The starting design was a 116-residue nanobody modelled against the bacterial ferric uptake regulation protein, with all three CDRs facing one helix and the strands and loops beside it. All structures and outcomes here are model predictions, untested by experiment. Residues are numbered sequentially along each chain, not by an antibody scheme.

Target: MVRTTKQRAAIAEALRRAARPLLPSEILSEAQQSVPNLNLATIYRNLNLLIEERLVASVHLPGQPARFEIAGHHHHHFHCRQCDKVFDIHACSSAISQLAPKGFAVDDHEVILYGRCPSCGPARQTRAARPRQARR

Starting design: QVQLVESGGGLVQPGGRLRLSCAASGFTSDIWLMQWYRQSPGTERELVAAIAIESGDTDYGDSVKGRFTISRDNAKTTVYLEMNSLKPEDTATYYCSALYGNRNYWGRGTQVTVSS

Co-folded model of the target and the binder:
């Protein structure tokens, strides 16, 4: 149906614009801006189609619900514990394989970093340690 | 391991009703979506209904809107399709599908025949 094509395009565009793994609720919020009648059943149905076509990949972090992103290059992830967003890390280091003990052959690796993203910034305590508000 | 088992199909007169069930077992984490599809000989599979298991959000194919209702049990392991005002055009094999872990799992199907 033409409806399904517009829904699929809105979902793919939401993922493309975000350039990071999104929760289904985040995809819904973005895609609803162009297709207001979307709901989570429609989101999952279209994600299923896009995954079958290998255009979208799911991202699984320990203890986290699945997130989805445009399928692409091997990359790693950063999980901001303040805002709960996940971001792509495109850099990789050959030194990671060298962490294995002698005699182990490394086939693959995944890296997840945890911390605070730029929007959340350093902890407020770090900023509160700048007490230059003292009056004369 | 992972299984989807449909039941409730059969022969029914036009204007009649049926209730299909799909029981999911062997899934070790949450199923994202469960769906009913149908297929008549010589045709492509057609979406009938879908339900997002956690939220309860639903979607329906245009040909069945207002006549069919998808729902799930409290344990979220069984989905139902209430089929009302059945027409000869609803005659098909009905398949249950589950989206789980990037994979689409399918049941064996159950036959619904609407005939006088």

The binder's L33 and A52 lay against the target helix around A41 and Y44, while its W32 touched target Y44, H60, A66 and F68. Binder D57 and T58 hydrogen-bonded near the start of that helix, and D59 and D62 formed salt bridges with target R45 and R3. CDR3 reached target N48, I51, E52 and S58. This design was the initial lead, and all mutations below are in the binder.

The first candidate carried A52P, T58I and L99Y, and predicted binding was greatly impaired. A52 had nestled against target L40, A41 and Y44, the T58 backbone had bonded to target N39, and L99 had touched target N48. The variant had no reliable pose, so the loss could not be traced to one mutation.

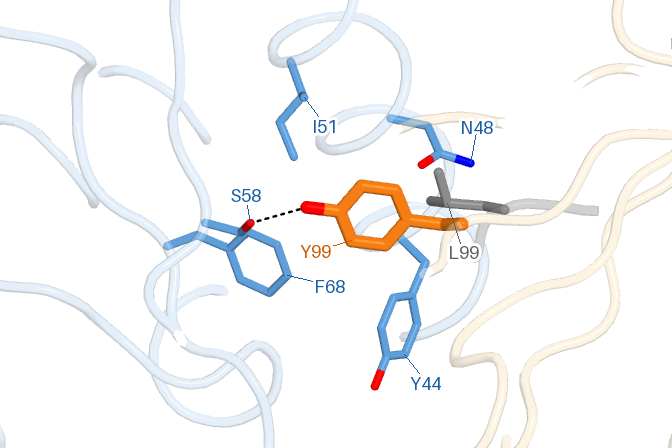
L99Y near target Y44, N48 and F68, with the old side chain gray, the new one orange and target residues blue. Here and below, any dashes link polar atoms that lie close in one sampled model; the text counts only contacts that most of the models share.

When A52P, D57E and N102E were introduced into the current lead, predicted binding declined sharply, and no dependable pose remained. D57 had hydrogen-bonded to the backbone of target L40, and N102 to target S58. Glutamate is longer than either and may have overshot those partners, though the rigid proline was also a suspect.

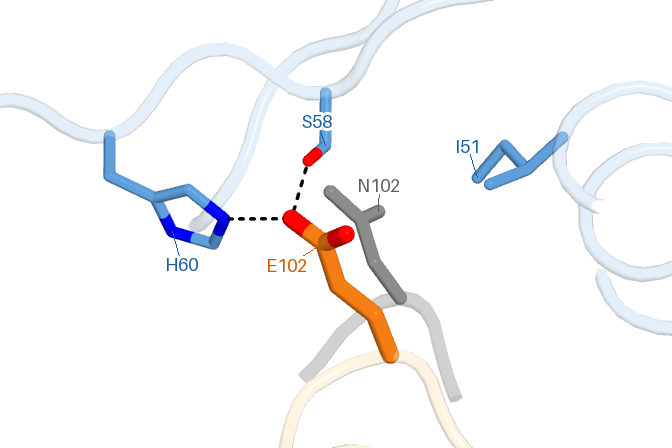
N102E beside target I51, S58 and H60.

After A50K, the nanobody was predicted to bind far more loosely. A50, in CDR2, had only grazed target A41, and the model could not place the lysine variant with confidence. A long, positive side chain was probably hard to accommodate so close to the helix and to target R45.

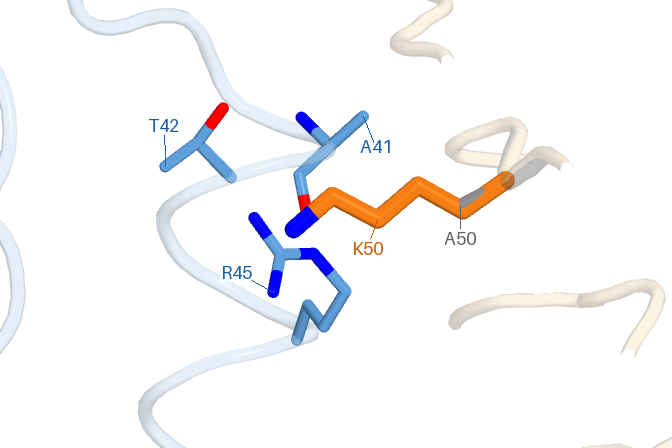
A50K laid onto the lead's pose, with target A41, T42 and R45.

The binder was next changed by D59Q, with no net effect on predicted binding. The pose was different, however: instead of a salt bridge to target R45, the neutral glutamine lay against target N39 and L40 and bonded to the L40 backbone. The tie therefore did not show that the original pose could spare the charge. The lead was kept.

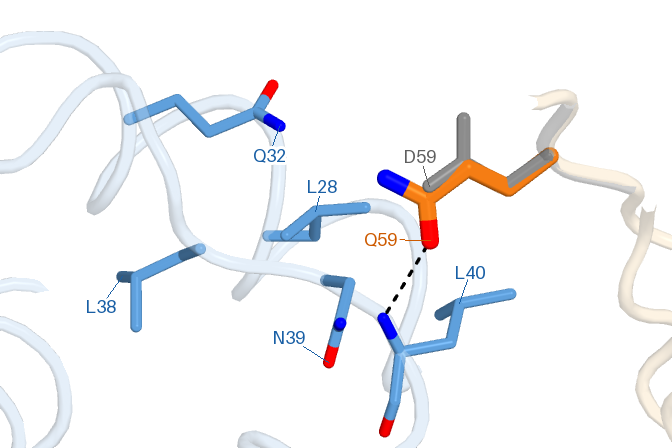
D59Q near target L38, N39 and L40, with the old binder laid onto the new pose.

With D59S in the current lead, predicted binding fell steeply and no convincing pose emerged. Serine could not replace the salt bridge to target R45, and was perhaps too short for the alternative contacts that glutamine had found.

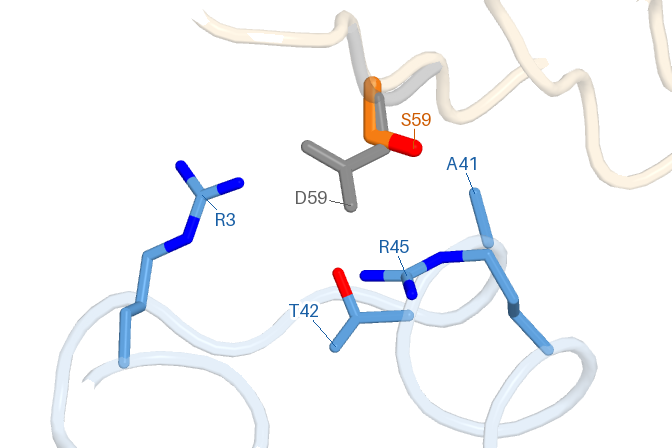
D59S laid onto the lead's pose, with target R3, T42 and R45.

After D57G, N102Y and N104G, binding was expected to be much weaker. These removed the side chains that had hydrogen-bonded to target L40, S58 and E52, respectively, and glycines also make loops more flexible. The new complex was too uncertain to separate these effects.

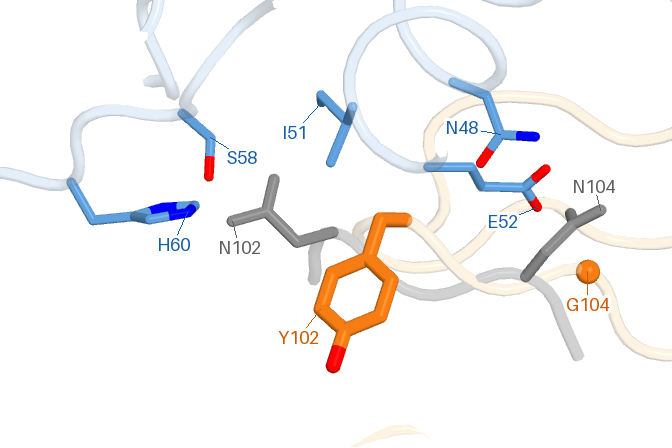
N102Y and N104G near target I51, E52 and S58.

Another candidate combined L33N, D59S and L99F, and a large impairment was predicted, with no trustworthy pose. Polar asparagine replaced a leucine that had rested on target A41, Y44 and R45. Since D59S had been very damaging alone, little could be learned about L33N, or about phenylalanine beside target N48.

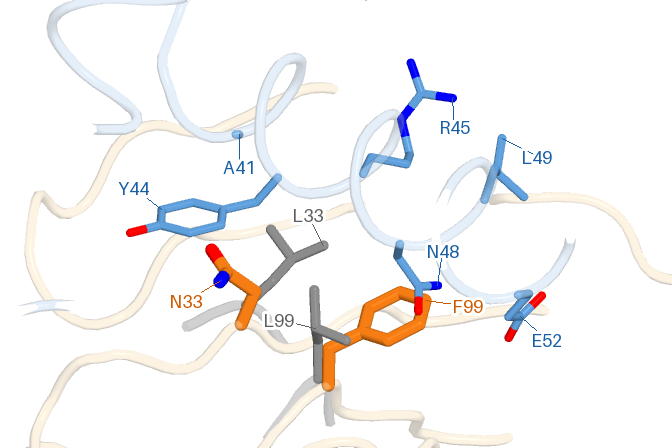
L99F and L33N laid onto the lead's pose, with target A41, Y44, R45 and N48.

When A52G, L99Q and N104P were introduced, modelled binding dropped a long way. Glycine removed the methyl group that had met target L40, A41 and Y44, glutamine put a polar group beside target N48, and proline could not donate a hydrogen bond to target E52. The model settled on no pose that could single out a cause.

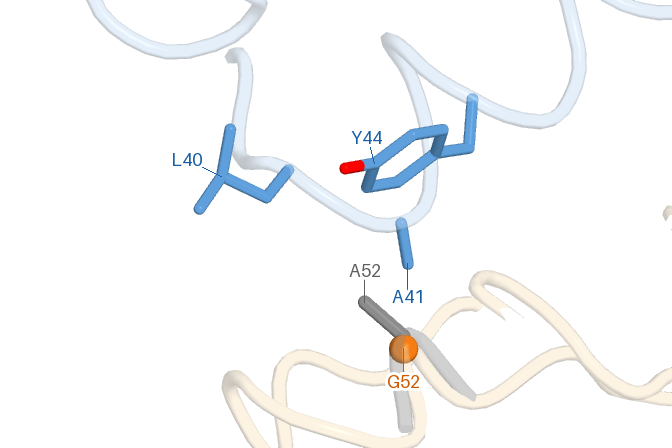
A52G laid onto the lead's pose, with target L40, A41 and Y44.

After A52L, T58Y and N102S, the nanobody was predicted to bind much less tightly, and its placement was uncertain. Leucine may have crowded the spot where A52 met the target helix. T58 had bonded through its backbone, leaving tyrosine's effect unclear, while serine offered less than N102 to pack against target I51.

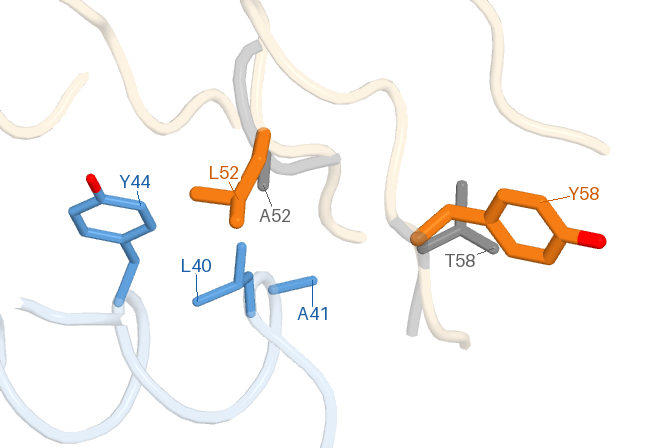
A52L and T58Y laid onto the lead's pose, with target L40, A41 and Y44.

The single mutation D59Y brought a severe predicted impairment, with no credible pose. Like serine, tyrosine gave up the charge pairing with target R45, and its bulky ring apparently could not take up glutamine's alternative arrangement.

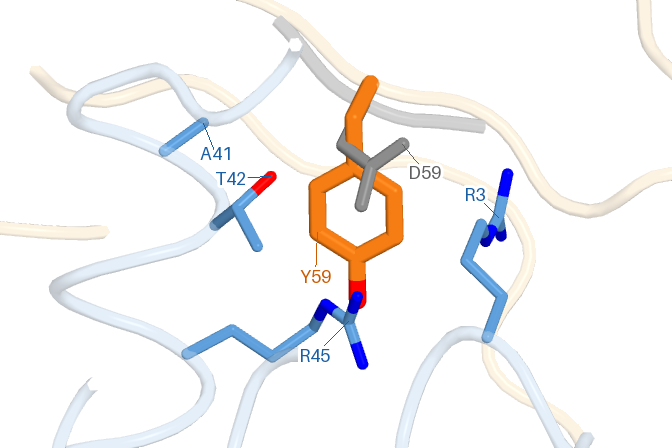
D59Y laid onto the lead's pose, with target R3, T42 and R45.

When L33I was introduced, predicted binding declined heavily and the pose became unreliable. Isoleucine matches leucine in size and is similarly hydrophobic, but branches closer to the backbone. This suggested that the fit against target A41, Y44 and R45 depended on exact shape.

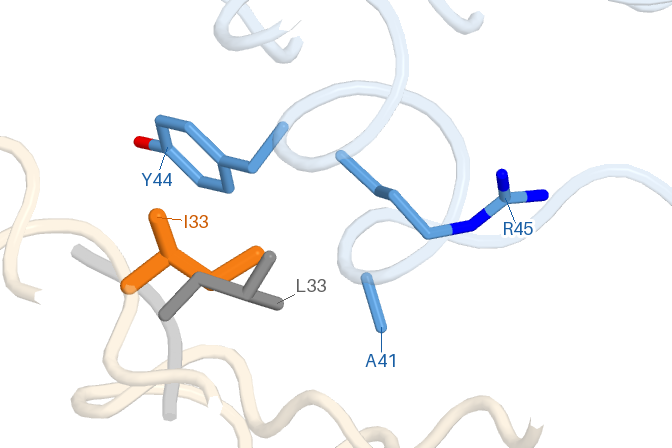
L33I against target A41, Y44 and R45.

After L99W, Y100L and G101P in CDR3, the nanobody was expected to bind far more tightly. Where L99 had touched only target N48, W99 spread over target Y44, L47, N48 and F68 and hydrogen-bonded to N48. P101 met target A66 and F68, where glycine had made no steady contact, while position 100 had no lasting contact before or after. Binder W32 also traded target H60 for P24.

The broad indole plausibly suited this largely hydrophobic patch, and proline may have stiffened the loop, but neither was tested alone. All three mutations were carried forward in the new lead.

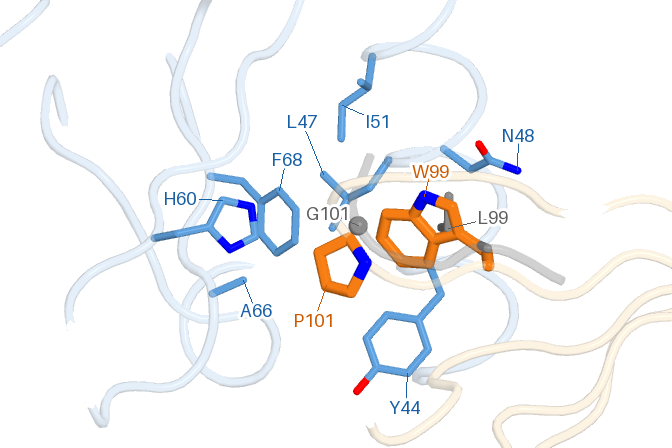
L99W and G101P among target Y44, L47, N48, A66 and F68.

That lead was changed by D57N, T58Q and N104Q, and predicted binding suffered badly. D57 and T58 had bonded to target L40 and N39, and N104 by now to both target N48 and E52. Losing the charge at 57 or lengthening the amide at 104 may have upset these bonds, but there was no firm pose to check.

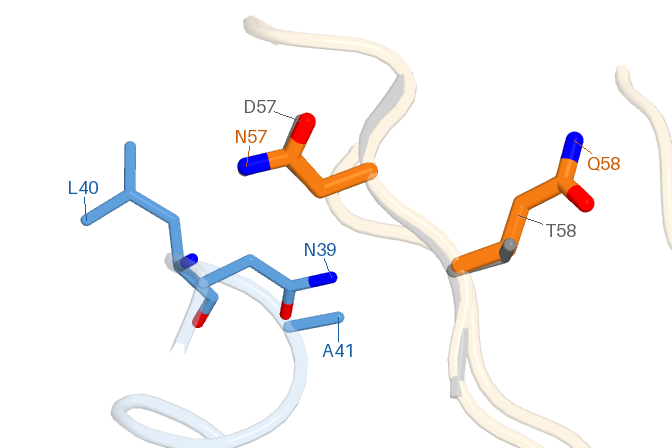
D57N and T58Q laid onto the lead's pose, with target N39, L40 and A41.

With A52G, D59I and N102F, expected binding declined greatly and no pose was well supported. Isoleucine could keep neither D59's salt bridge to target R45 nor its hydrogen bond to target T42 in this lead, and glycine again reduced packing on the helix. N102 had only brushed target S58 and H60, so it had less to lose.

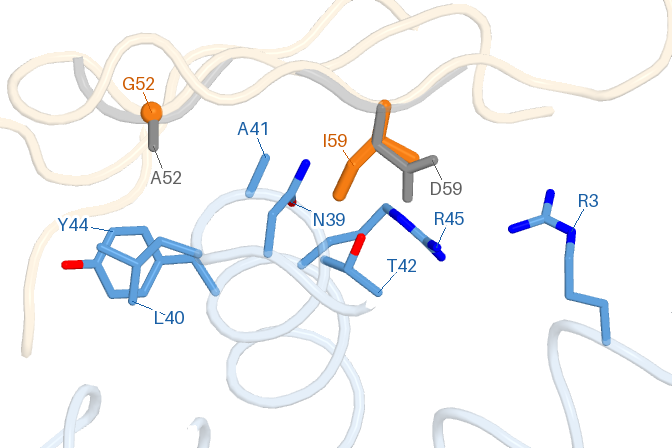
D59I and A52G laid onto the lead's pose, with target L40, T42, Y44 and R45.

After W32Y in CDR1, the nanobody was predicted to bind more tightly. Tryptophan had touched target P24, Y44, A66 and F68. Tyrosine kept only Y44 and A66 but added a hydrogen bond to the A66 backbone, while binder D57 regained packing on target L40 and P101 reached target H60. A smaller ring with a well-placed hydroxyl seemed to fit better than extra bulk. This candidate became the current lead.

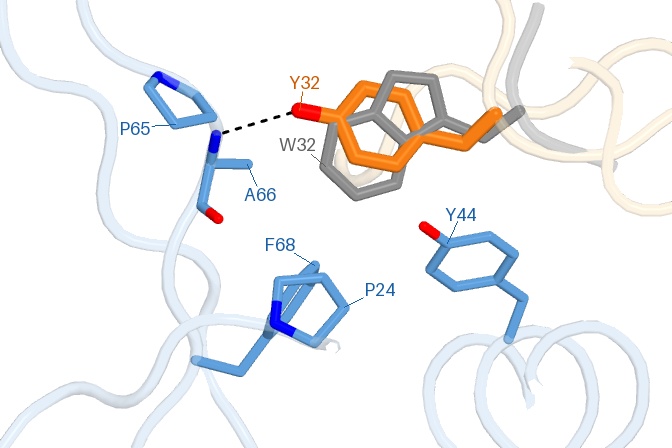
W32Y among target P24, Y44, A66 and F68.

The binder was then changed by A52P, D57Y and N104D, with a large predicted impairment and no secure pose. Proline again replaced the alanine against the helix, tyrosine displaced the aspartate bonded to target L40, and N104's bond to target N48 was put at risk. The new negative charge may also have been unwelcome near target E52.

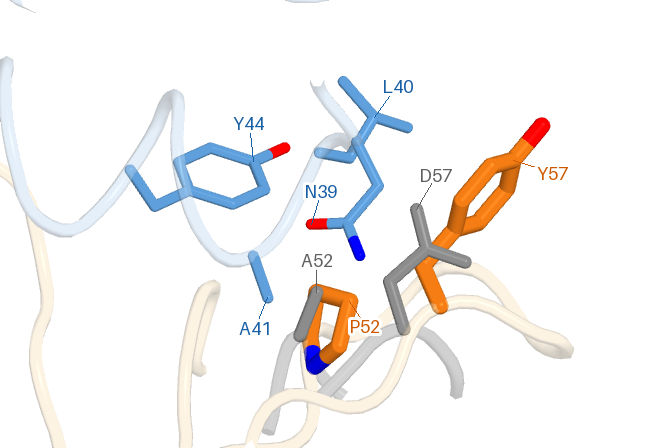
A52P and D57Y near target N39, L40, A41 and Y44.

When Y32H, W99L and P101Y were introduced, predicted binding declined sharply. H32 packed on and hydrogen-bonded to target Y44 but lost A66. L99 kept target Y44 and N48 but lost L47, F68 and the hydrogen bond, and Y101 kept target H60 and A66 but not F68. Binder N102 gained contact with target I51. Uncovering the patch around F68 was a plausible cause, although the three mutations were not separated.

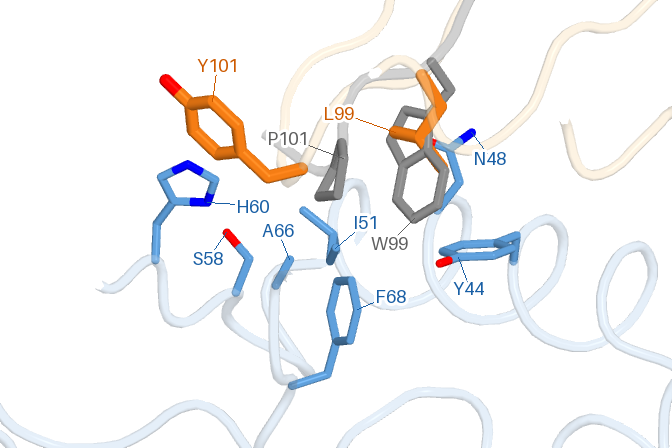
W99L and P101Y among target Y44, N48, H60, A66 and F68.

The best design overall carried W32Y, L99W, Y100L and G101P. It had a confidently modelled interface and was predicted to bind far better than the start.

Final design: QVQLVESGGGLVQPGGRLRLSCAASGFTSDIYLMQWYRQSPGTERELVAAIAIESGDTDYGDSVKGRFTISRDNAKTTVYLEMNSLKPEDTATYYCSAWLPNRNYWGRGTQVTVSS

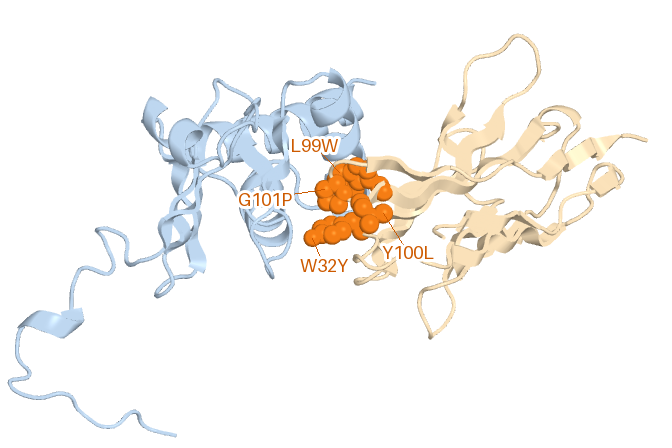
The final complex, with the target pale blue, the binder pale orange and the changed side chains as orange spheres.

For this target, the predictions favor a binder that surrounds Y44 and covers the neighboring patch at target L47, A66 and F68. That meant tyrosine at binder position 32 to bond to the target backbone, and tryptophan at 99 with proline at 101, supported as a set. Against the target helix, they favor leucine at binder 33 and small alanines at 50 and 52, although 52 was never changed alone. The polar edge was held by binder D57 and the T58 backbone at target L40 and N39, by acidic D59 and D62 at target R45 and R3, and by N102 and N104 at target H60 and N48.

The predictions argue against isoleucine at binder 33, lysine at 50 and, less directly, proline, glycine or leucine at 52. They also discourage giving up the acid at 59, where only glutamine maintained predicted binding, and then in a different pose.